The target is a KilA-N DNA-binding domain-containing protein from Bacteroidota.

Target sequence: MKGKIIQEKIFSIRGQQVILDKDLAELYQISLSQLHQQVQRNIKRFPKNFMFQLTAQEWNALKGGDQKLPFAFTEHGVAMLSSVLNSAPAIHMNRNIIRELVSSEFFKGCP

Starting minibinder: SKAETGRGLLMFIWNNRSVRDRKEYAKMQYGRLDFMLSVEAREARGNEREIRELEREYAYYGRKLKELIAMLEELERAQ

Folding the sequences together gives this model.
């Protein structure tokens, strides 16, 4: 997804910048049901500061419809998704995370 | 910003999670390496040079993650 388009999908909710689950499914080129399935399989990796479901009031403020209340993902949640999803875009993001993890900087930071 | 996203997650994990949690995250990543390589190699569509570069890169990740896991296991035992 191009940077200009993704910027329009970022909302400020509860003092955090978030992207909604439908838009993330598009970013990672998977269906919404596949995204929800993988999150549920890995639910311990998504604490409330990574992912939360919008309240009806929050969804209404975004001019949302009467559909199921969406989940919102913070920056940490977006990155964690790449570690549990199997699509090529997710794998590319996850590889970048692994590259950072194995850098000497993180080895030195290990007590 | 994608690089910033991944770095932010790692900083959070290392600053806010136990040695056990760091170890489990590293082990999860280690266990995904073969699958990740298979996906990326398929995308290379028979380009032998690209595939060899990917194989070398993933072998490196495997060695470093094993080292990190061993360090975290030792640190966990010292607690």
């Amino acid at each position: 997804m191009k940077g200009k388009i993704i910027q329009e999908k970022i909302f400020s909710i509860r003092g955090q910048q978030v992207i909604l689950d439908k838009d993330l499914a598009e970013l990672y080129q998977i269906s919404l049901s596949q995204l929800h399935q993988q999150v549920q399989r890995n639910i311990k990796r998504f604490p409330k500061n990574f992912m939360f479901q919008l309240t009806a009031q929050e969804w209404n403020a975004l001019k949302g419809g009467d559909q199921k209340l969406p989940f919102a993902f913070t920056e940490h949640g977006v990155a964690m998704l790449s570690s549990v999803l199997n699509s090529a875009p997710a794998i590319h993001m996850n590889r970048n995370i692994i590259r950072e993890l194995v850098s000497s900087e993180f080895f030195k930071g290990c007590p | 910003s994608k690089a910033e996203t991944g770095r932010g997650l790692l900083m959070f994990i290392w600053n806010n999670r136990s040695v056990r949690d760091r170890k489990e995250y590293a082990k999860m990543q280690y266990g995904r390496l073969d699958f990740m390589l298979s996906v990326e190699a398929r995308e290379a569509r028979g380009n032998e040079r690209e595939i060899r570069e990917l194989e070398r890169e993933y072998a490196y990740y495997g060695r470093k993650l094993k080292e990190l896991i061993a360090m975290l296991e030792e640190l966990e035992r010292a607690q």

Nothing here is measured in the lab: the structures and the effect of each mutation are computational predictions.

The first variant carries L68F, in binder helix 3, and is predicted to bind far more weakly than its parent, the starting design. The leucine lies against the target's L101 and F107. Phenylalanine keeps F107 but exchanges L101 for C110, and the binder shifts, loosening contacts along helix 1. The ring may be too bulky for this site.

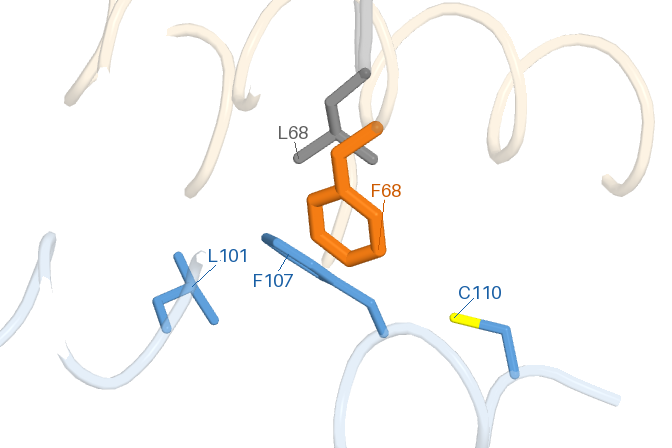
L68F beside target L101, F107 and C110, with the old side chain gray, the new one orange and target residues blue. Only one of the repeated predictions is pictured each time, with dashes for its possible hydrogen bonds; the discussion ignores those that don't recur across predictions.

Combining F12D, R22K, L65F and L75G also greatly underperforms in silico, and the binder can no longer be placed reliably. In the parent, binder F12 rests on target F50 and H76, and binder L65 on target L101 and V102; the other two positions have no consistent partner. A charge replacing an aromatic contact and a glycine inside a helix are both plausible liabilities, but their effects cannot be separated.

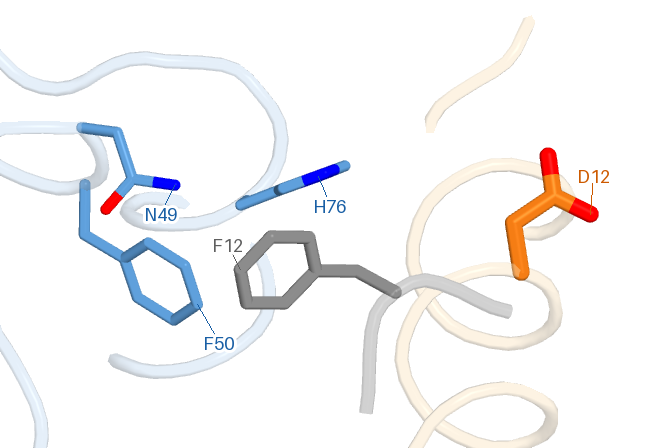
F12D, with the variant overlaid on the earlier pose, near target N49, F50 and H76.

With L9M, in helix 1, predicted binding is weaker. The leucine touches target F50, H76, A79 and M80, whereas methionine retains only A79 and turns toward E75 and I97. A flexible, unbranched chain may fill this site less well.

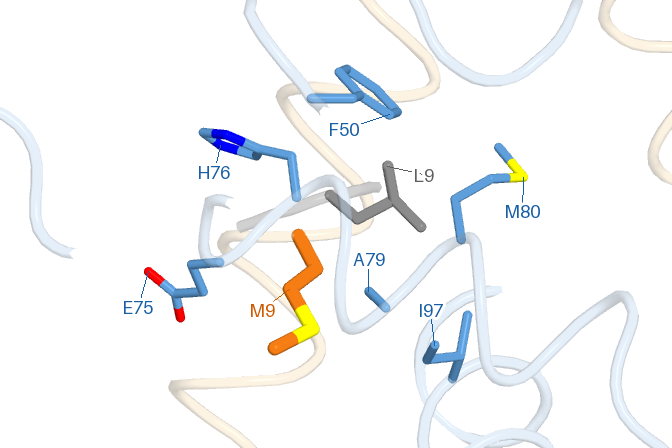
L9M among target F50, E75, H76, A79, M80 and I97.

Y25F, in helix 2, outperforms the parent in silico. The tyrosine contacts target M80 and L101 and hydrogen-bonds to S83. Without the hydroxyl, the ring settles among A79, I97 and L101, a nonpolar setting that probably suits it better. The whole pose shifts, with binder L9 moving to target Y28 and binder T5 reaching target L27, so the gain may extend beyond the ring itself. This variant becomes the parent.

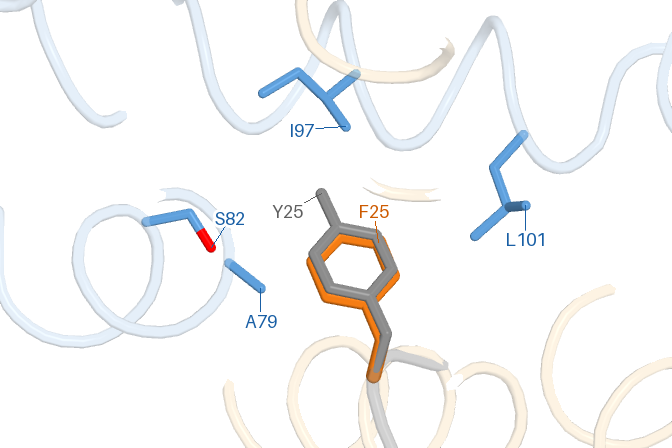
Y25F, with the old binder overlaid on the new pose, near target A79, S82, I97 and L101.

A variant with A3M, E4V, F25N and E40Q has much weaker predicted binding. Binder positions 3 and 4 are marginal to the interface before and after. Asparagine at 25 only grazes target A79, giving up the ring's hydrophobic contacts. Glutamine at 40 keeps a hydrogen bond to target H92 but loses the salt bridge to R95 and the contact with I91. Either loss could contribute.

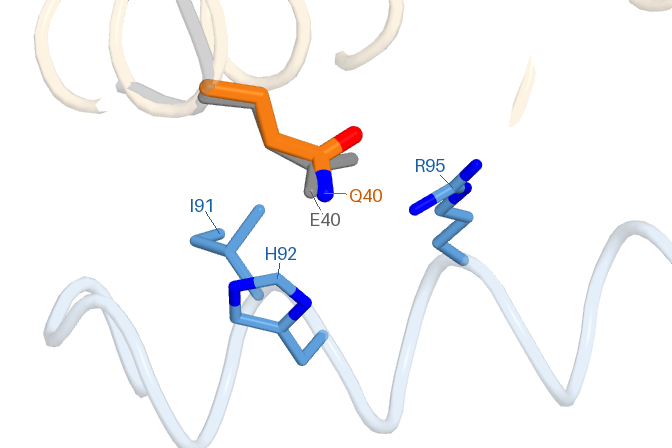
E40Q beside target I91, H92 and R95.

Q29R, in helix 2, leaves predicted binding about the same. Both side chains lie against target I98 and hydrogen-bond to S82, while the second bond moves from N94 to S83. One long polar residue apparently substitutes for another here. The parent keeps its glutamine.

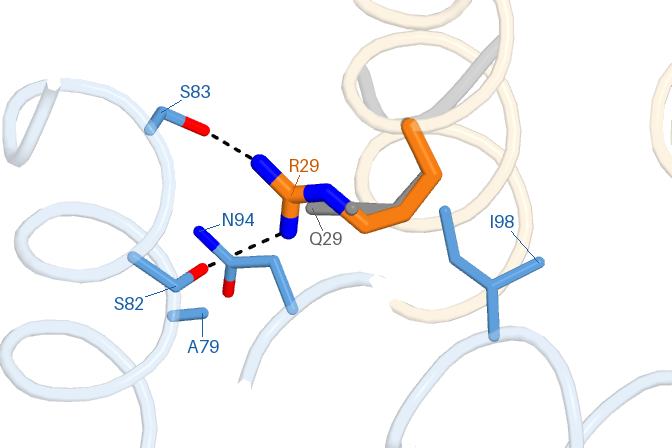
Q29R among target A79, S82, S83, N94 and I98.

Together, F12Y, E40D, E43K and L65F underperform by a wide margin in silico. The parent's F12 now nestles among target I10, Q17, V18, I19, T74, E75 and V78, but in the variant's shifted pose the tyrosine contacts only F50. Aspartate at 40 preserves just the salt bridge to target R95, lysine at 43 loses the hydrogen bond to target H92, and phenylalanine at 65 trades target L101 and V102 for I98 and F107. No single mutation can be blamed.

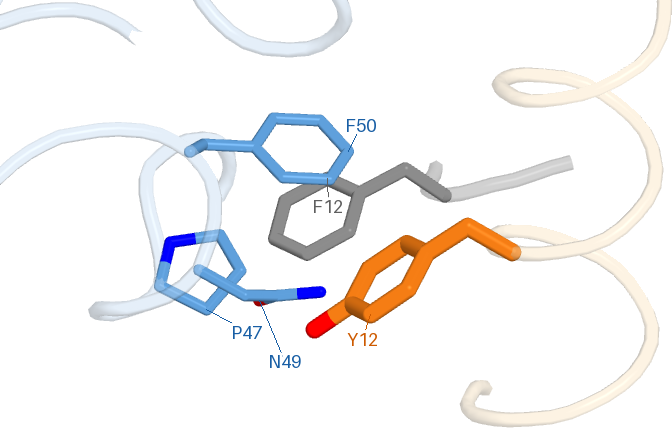
F12Y, with the old binder overlaid on the new pose, near target P47, N49 and F50.

L9V is predicted to bind more weakly than the parent. Leucine at this point sits among target I6, Y28, M93 and I97. Valine instead meets F50 and H76, as leucine did at the start, and binder T5 loses target L27 and M93. Since methionine also fell short in the earlier pose, leucine's combination of length and branching seems to matter.

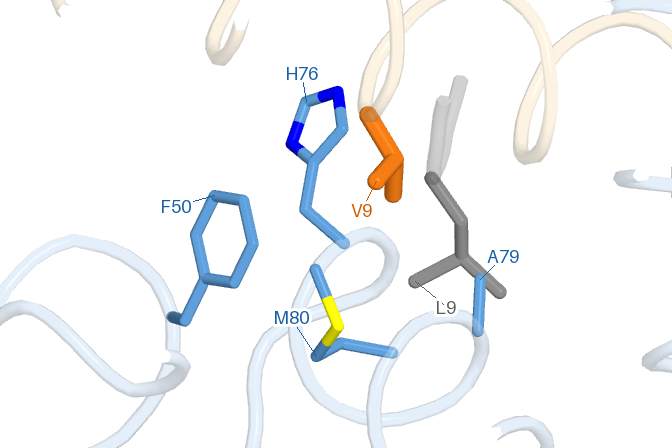
L9V, with the old binder overlaid on the new pose, near target F50, H76, A79 and M80.

Predicted binding is far weaker with Y61Q, in helix 3. The tyrosine spans target R95, I98, R99 and V102, while glutamine touches I98 and hydrogen-bonds to the backbone of R95. Contacts in distant helix 1 also disappear, so the cost may reflect a wider disturbance in this parent as much as the missing ring.

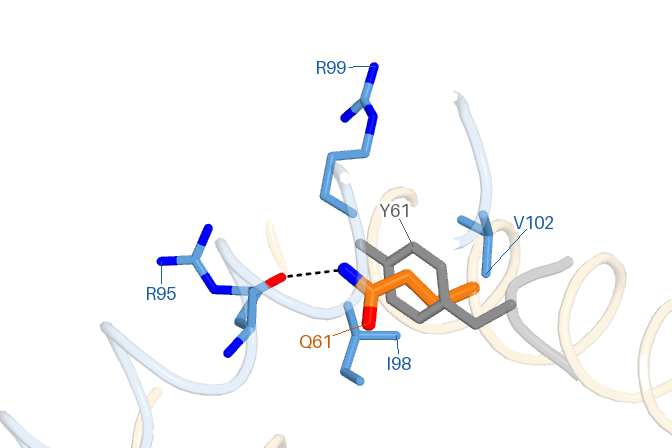
Y61Q against target R95, I98, R99 and V102.

The combination of T5I, R17M, R32K and M71R is predicted to bind more tightly. Isoleucine at 5 meets target L27 and M93 as threonine did, offering them a fully nonpolar surface. Methionine at loop position 17 keeps target H76 but releases E75. Lysine at 32 preserves arginine's hydrogen bonds to target N86 and the backbone of S82, S83 and L85, dropping the one to N94. Arginine at 71 gives up methionine's contact with target F107. Elsewhere, binder K2 gains a hydrogen bond to target Q29, and binder D21 meets target H76. The credit belongs to the set, and all four mutations pass into the new parent.

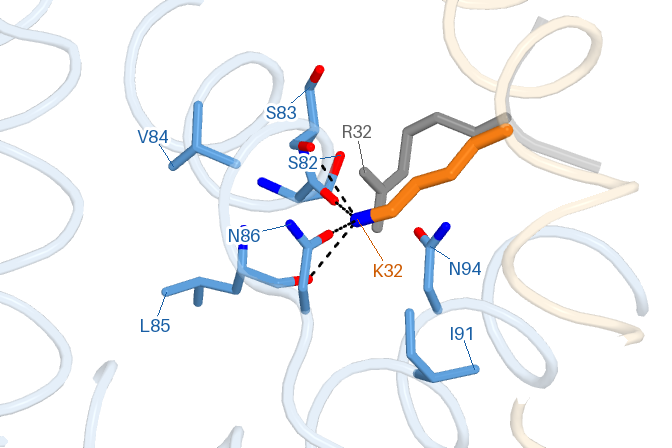
R32K among target S82, S83, V84, L85, N86, I91 and N94.

Y61N performs on a par with this parent in silico. Asparagine retains target I98 but loses the tyrosine's contacts with R95 and V102, while binder E57 closes in on R95. The contacts do not explain why this loss is tolerated when Y61Q was so costly, though the two were made in different parents. The ring is evidently not always required. Tyrosine stays.

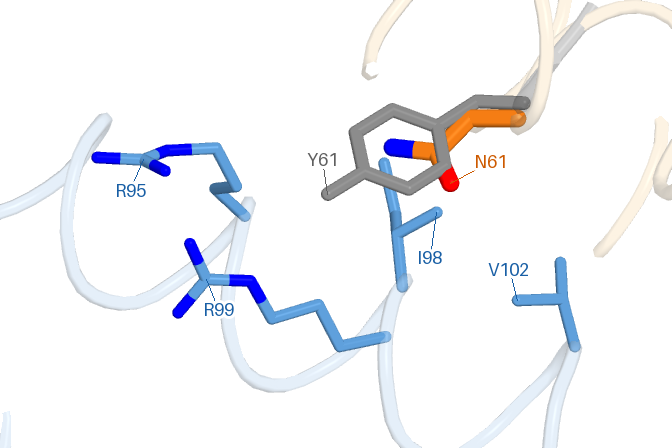
Y61N against target R95, I98, R99 and V102.

L65I, in helix 3, makes no appreciable difference to predicted binding. Leucine sits firmly against target L101 and V102, whereas isoleucine only brushes these and I98. An aliphatic residue of the same size seems adequate even with a looser fit, and the mutation is not kept.

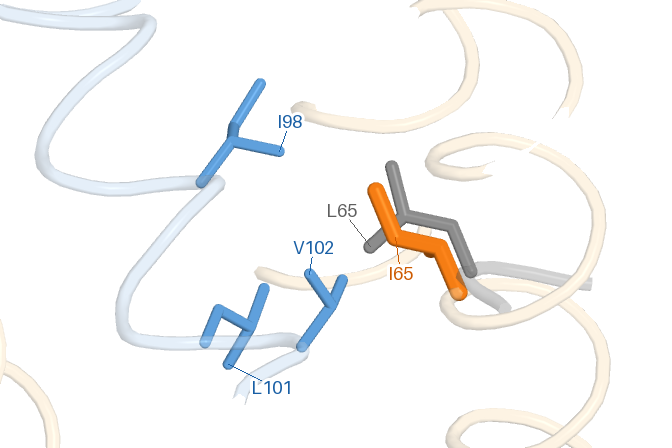
L65I beside target I98, L101 and V102.

With K32A, in helix 2, predicted binding is again essentially unchanged. Alanine abandons all the lysine's hydrogen bonds to target S82, S83, L85 and N86, and binder Q29 loses its bonds to target S82 and N94. Such bonds may do little more than repay the cost of removing water from the polar groups. The lysine remains.

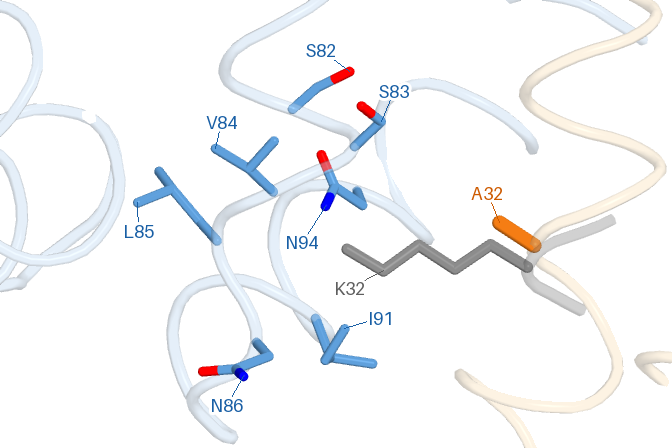
K32A among target S82, S83, V84, L85, N86, I91 and N94.

A3R, early in helix 1, matches the parent in silico. Alanine merely skims target N96. Arginine forms a salt bridge with target E100 but also lies against the positively charged R99, so attraction and repulsion may cancel. It is not carried forward.

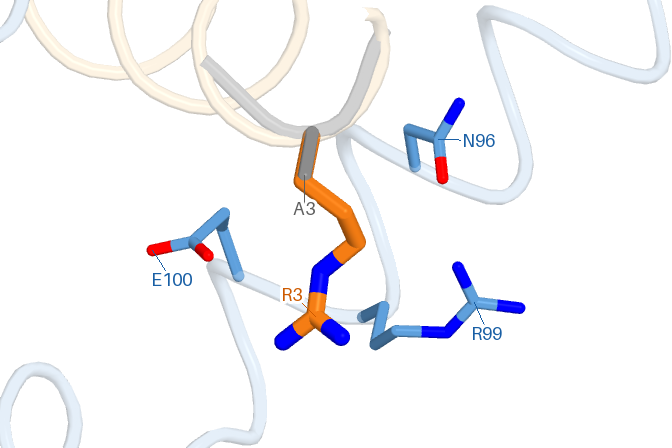
A3R near target N96, R99 and E100.

The variant bearing K2A, F25G, Y61E and L65T is predicted to bind much more weakly. Alanine at 2 loses the hydrogen bond to target Q29, glycine at 25 vacates target A79 and L101, and threonine at 65 no longer reaches L101. Glutamate at 61 forms a salt bridge with target R95 but gives up V102. Stripping several hydrophobic contacts at once is a likely cause, with no one mutation singled out.

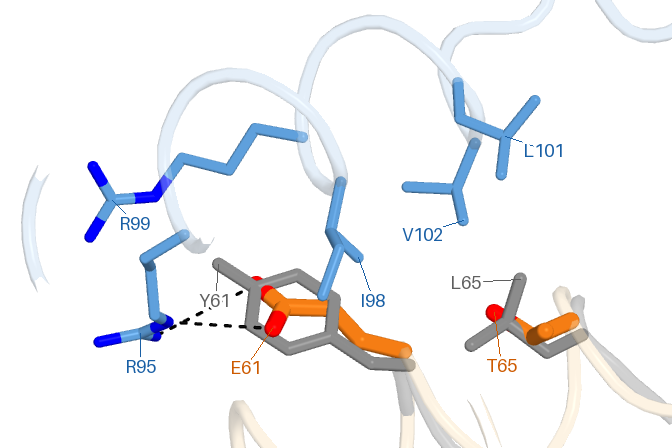
Y61E and L65T beside target R95, I98, R99, L101 and V102.

R22E, in helix 2, underperforms in silico. Arginine is only just in reach of target P111, while glutamate gains a salt bridge to target K108. The contacts do not account for the decline, and they show that a new ion pair need not help.

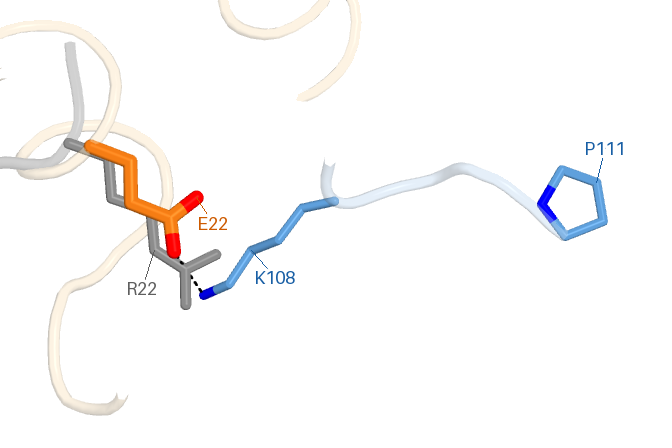
R22E near target K108 and P111.

Predicted binding holds steady with R22N. Asparagine has no consistent target partner, so the arginine's light touch on target P111 appears dispensable. This suggests that the glutamate's penalty comes from what it introduces, perhaps its negative charge. The parent is retained.

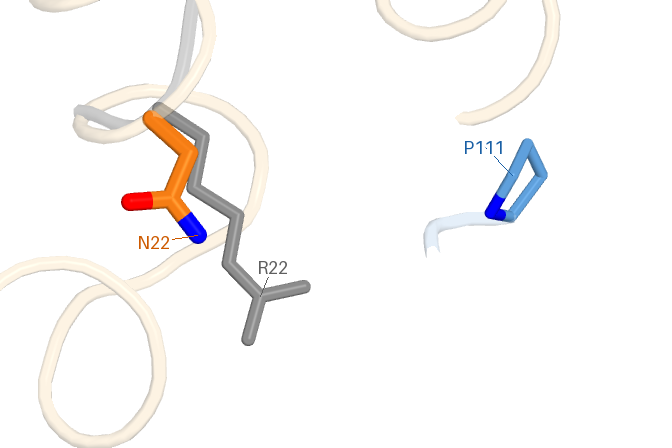
R22N near target P111.

The best design overall carries T5I, R17M, Y25F, R32K and M71R. Its modelled interface is confident, and its predicted binding is far stronger than that of the starting design.

Final sequence: SKAEIGRGLLMFIWNNMSVRDRKEFAKMQYGKLDFMLSVEAREARGNEREIRELEREYAYYGRKLKELIARLEELERAQ

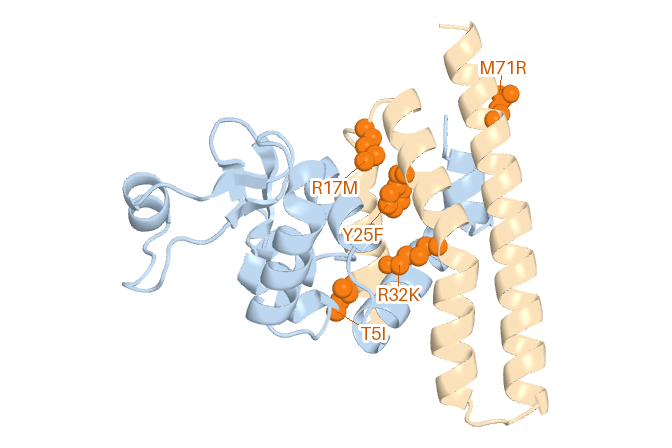
The final complex, with the target pale blue, the binder pale orange and side chains that differ from the start as orange spheres.

For this target, the predictions favor well-fitted hydrophobic side chains. Single mutations give the clearest support to three binder positions: leucine at 9, among target I6, Y28, M93 and I97; phenylalanine rather than tyrosine at 25, against target A79 and L101; and leucine rather than phenylalanine at 68, against target L101 and F107. Position 65 accepts leucine or isoleucine. Tyrosine at 61 is the safer choice, although its importance appears to depend on the parent. Binder I5, F12 and E40, the last paired with target R95, are worth keeping, but were varied only alongside other mutations. Binder L10, W14, F35, M36 and V39 add nonpolar contacts whose contribution is untested.

Polar positions are more forgiving in the predictions: 29 takes glutamine or arginine, 32 lysine or alanine, and 3 alanine or arginine. The changes to avoid are methionine or valine at 9, a ring at 68, glutamate at 22, glutamine at 61, and combinations that put small or polar residues in place of the aromatic ones at 12 and 25.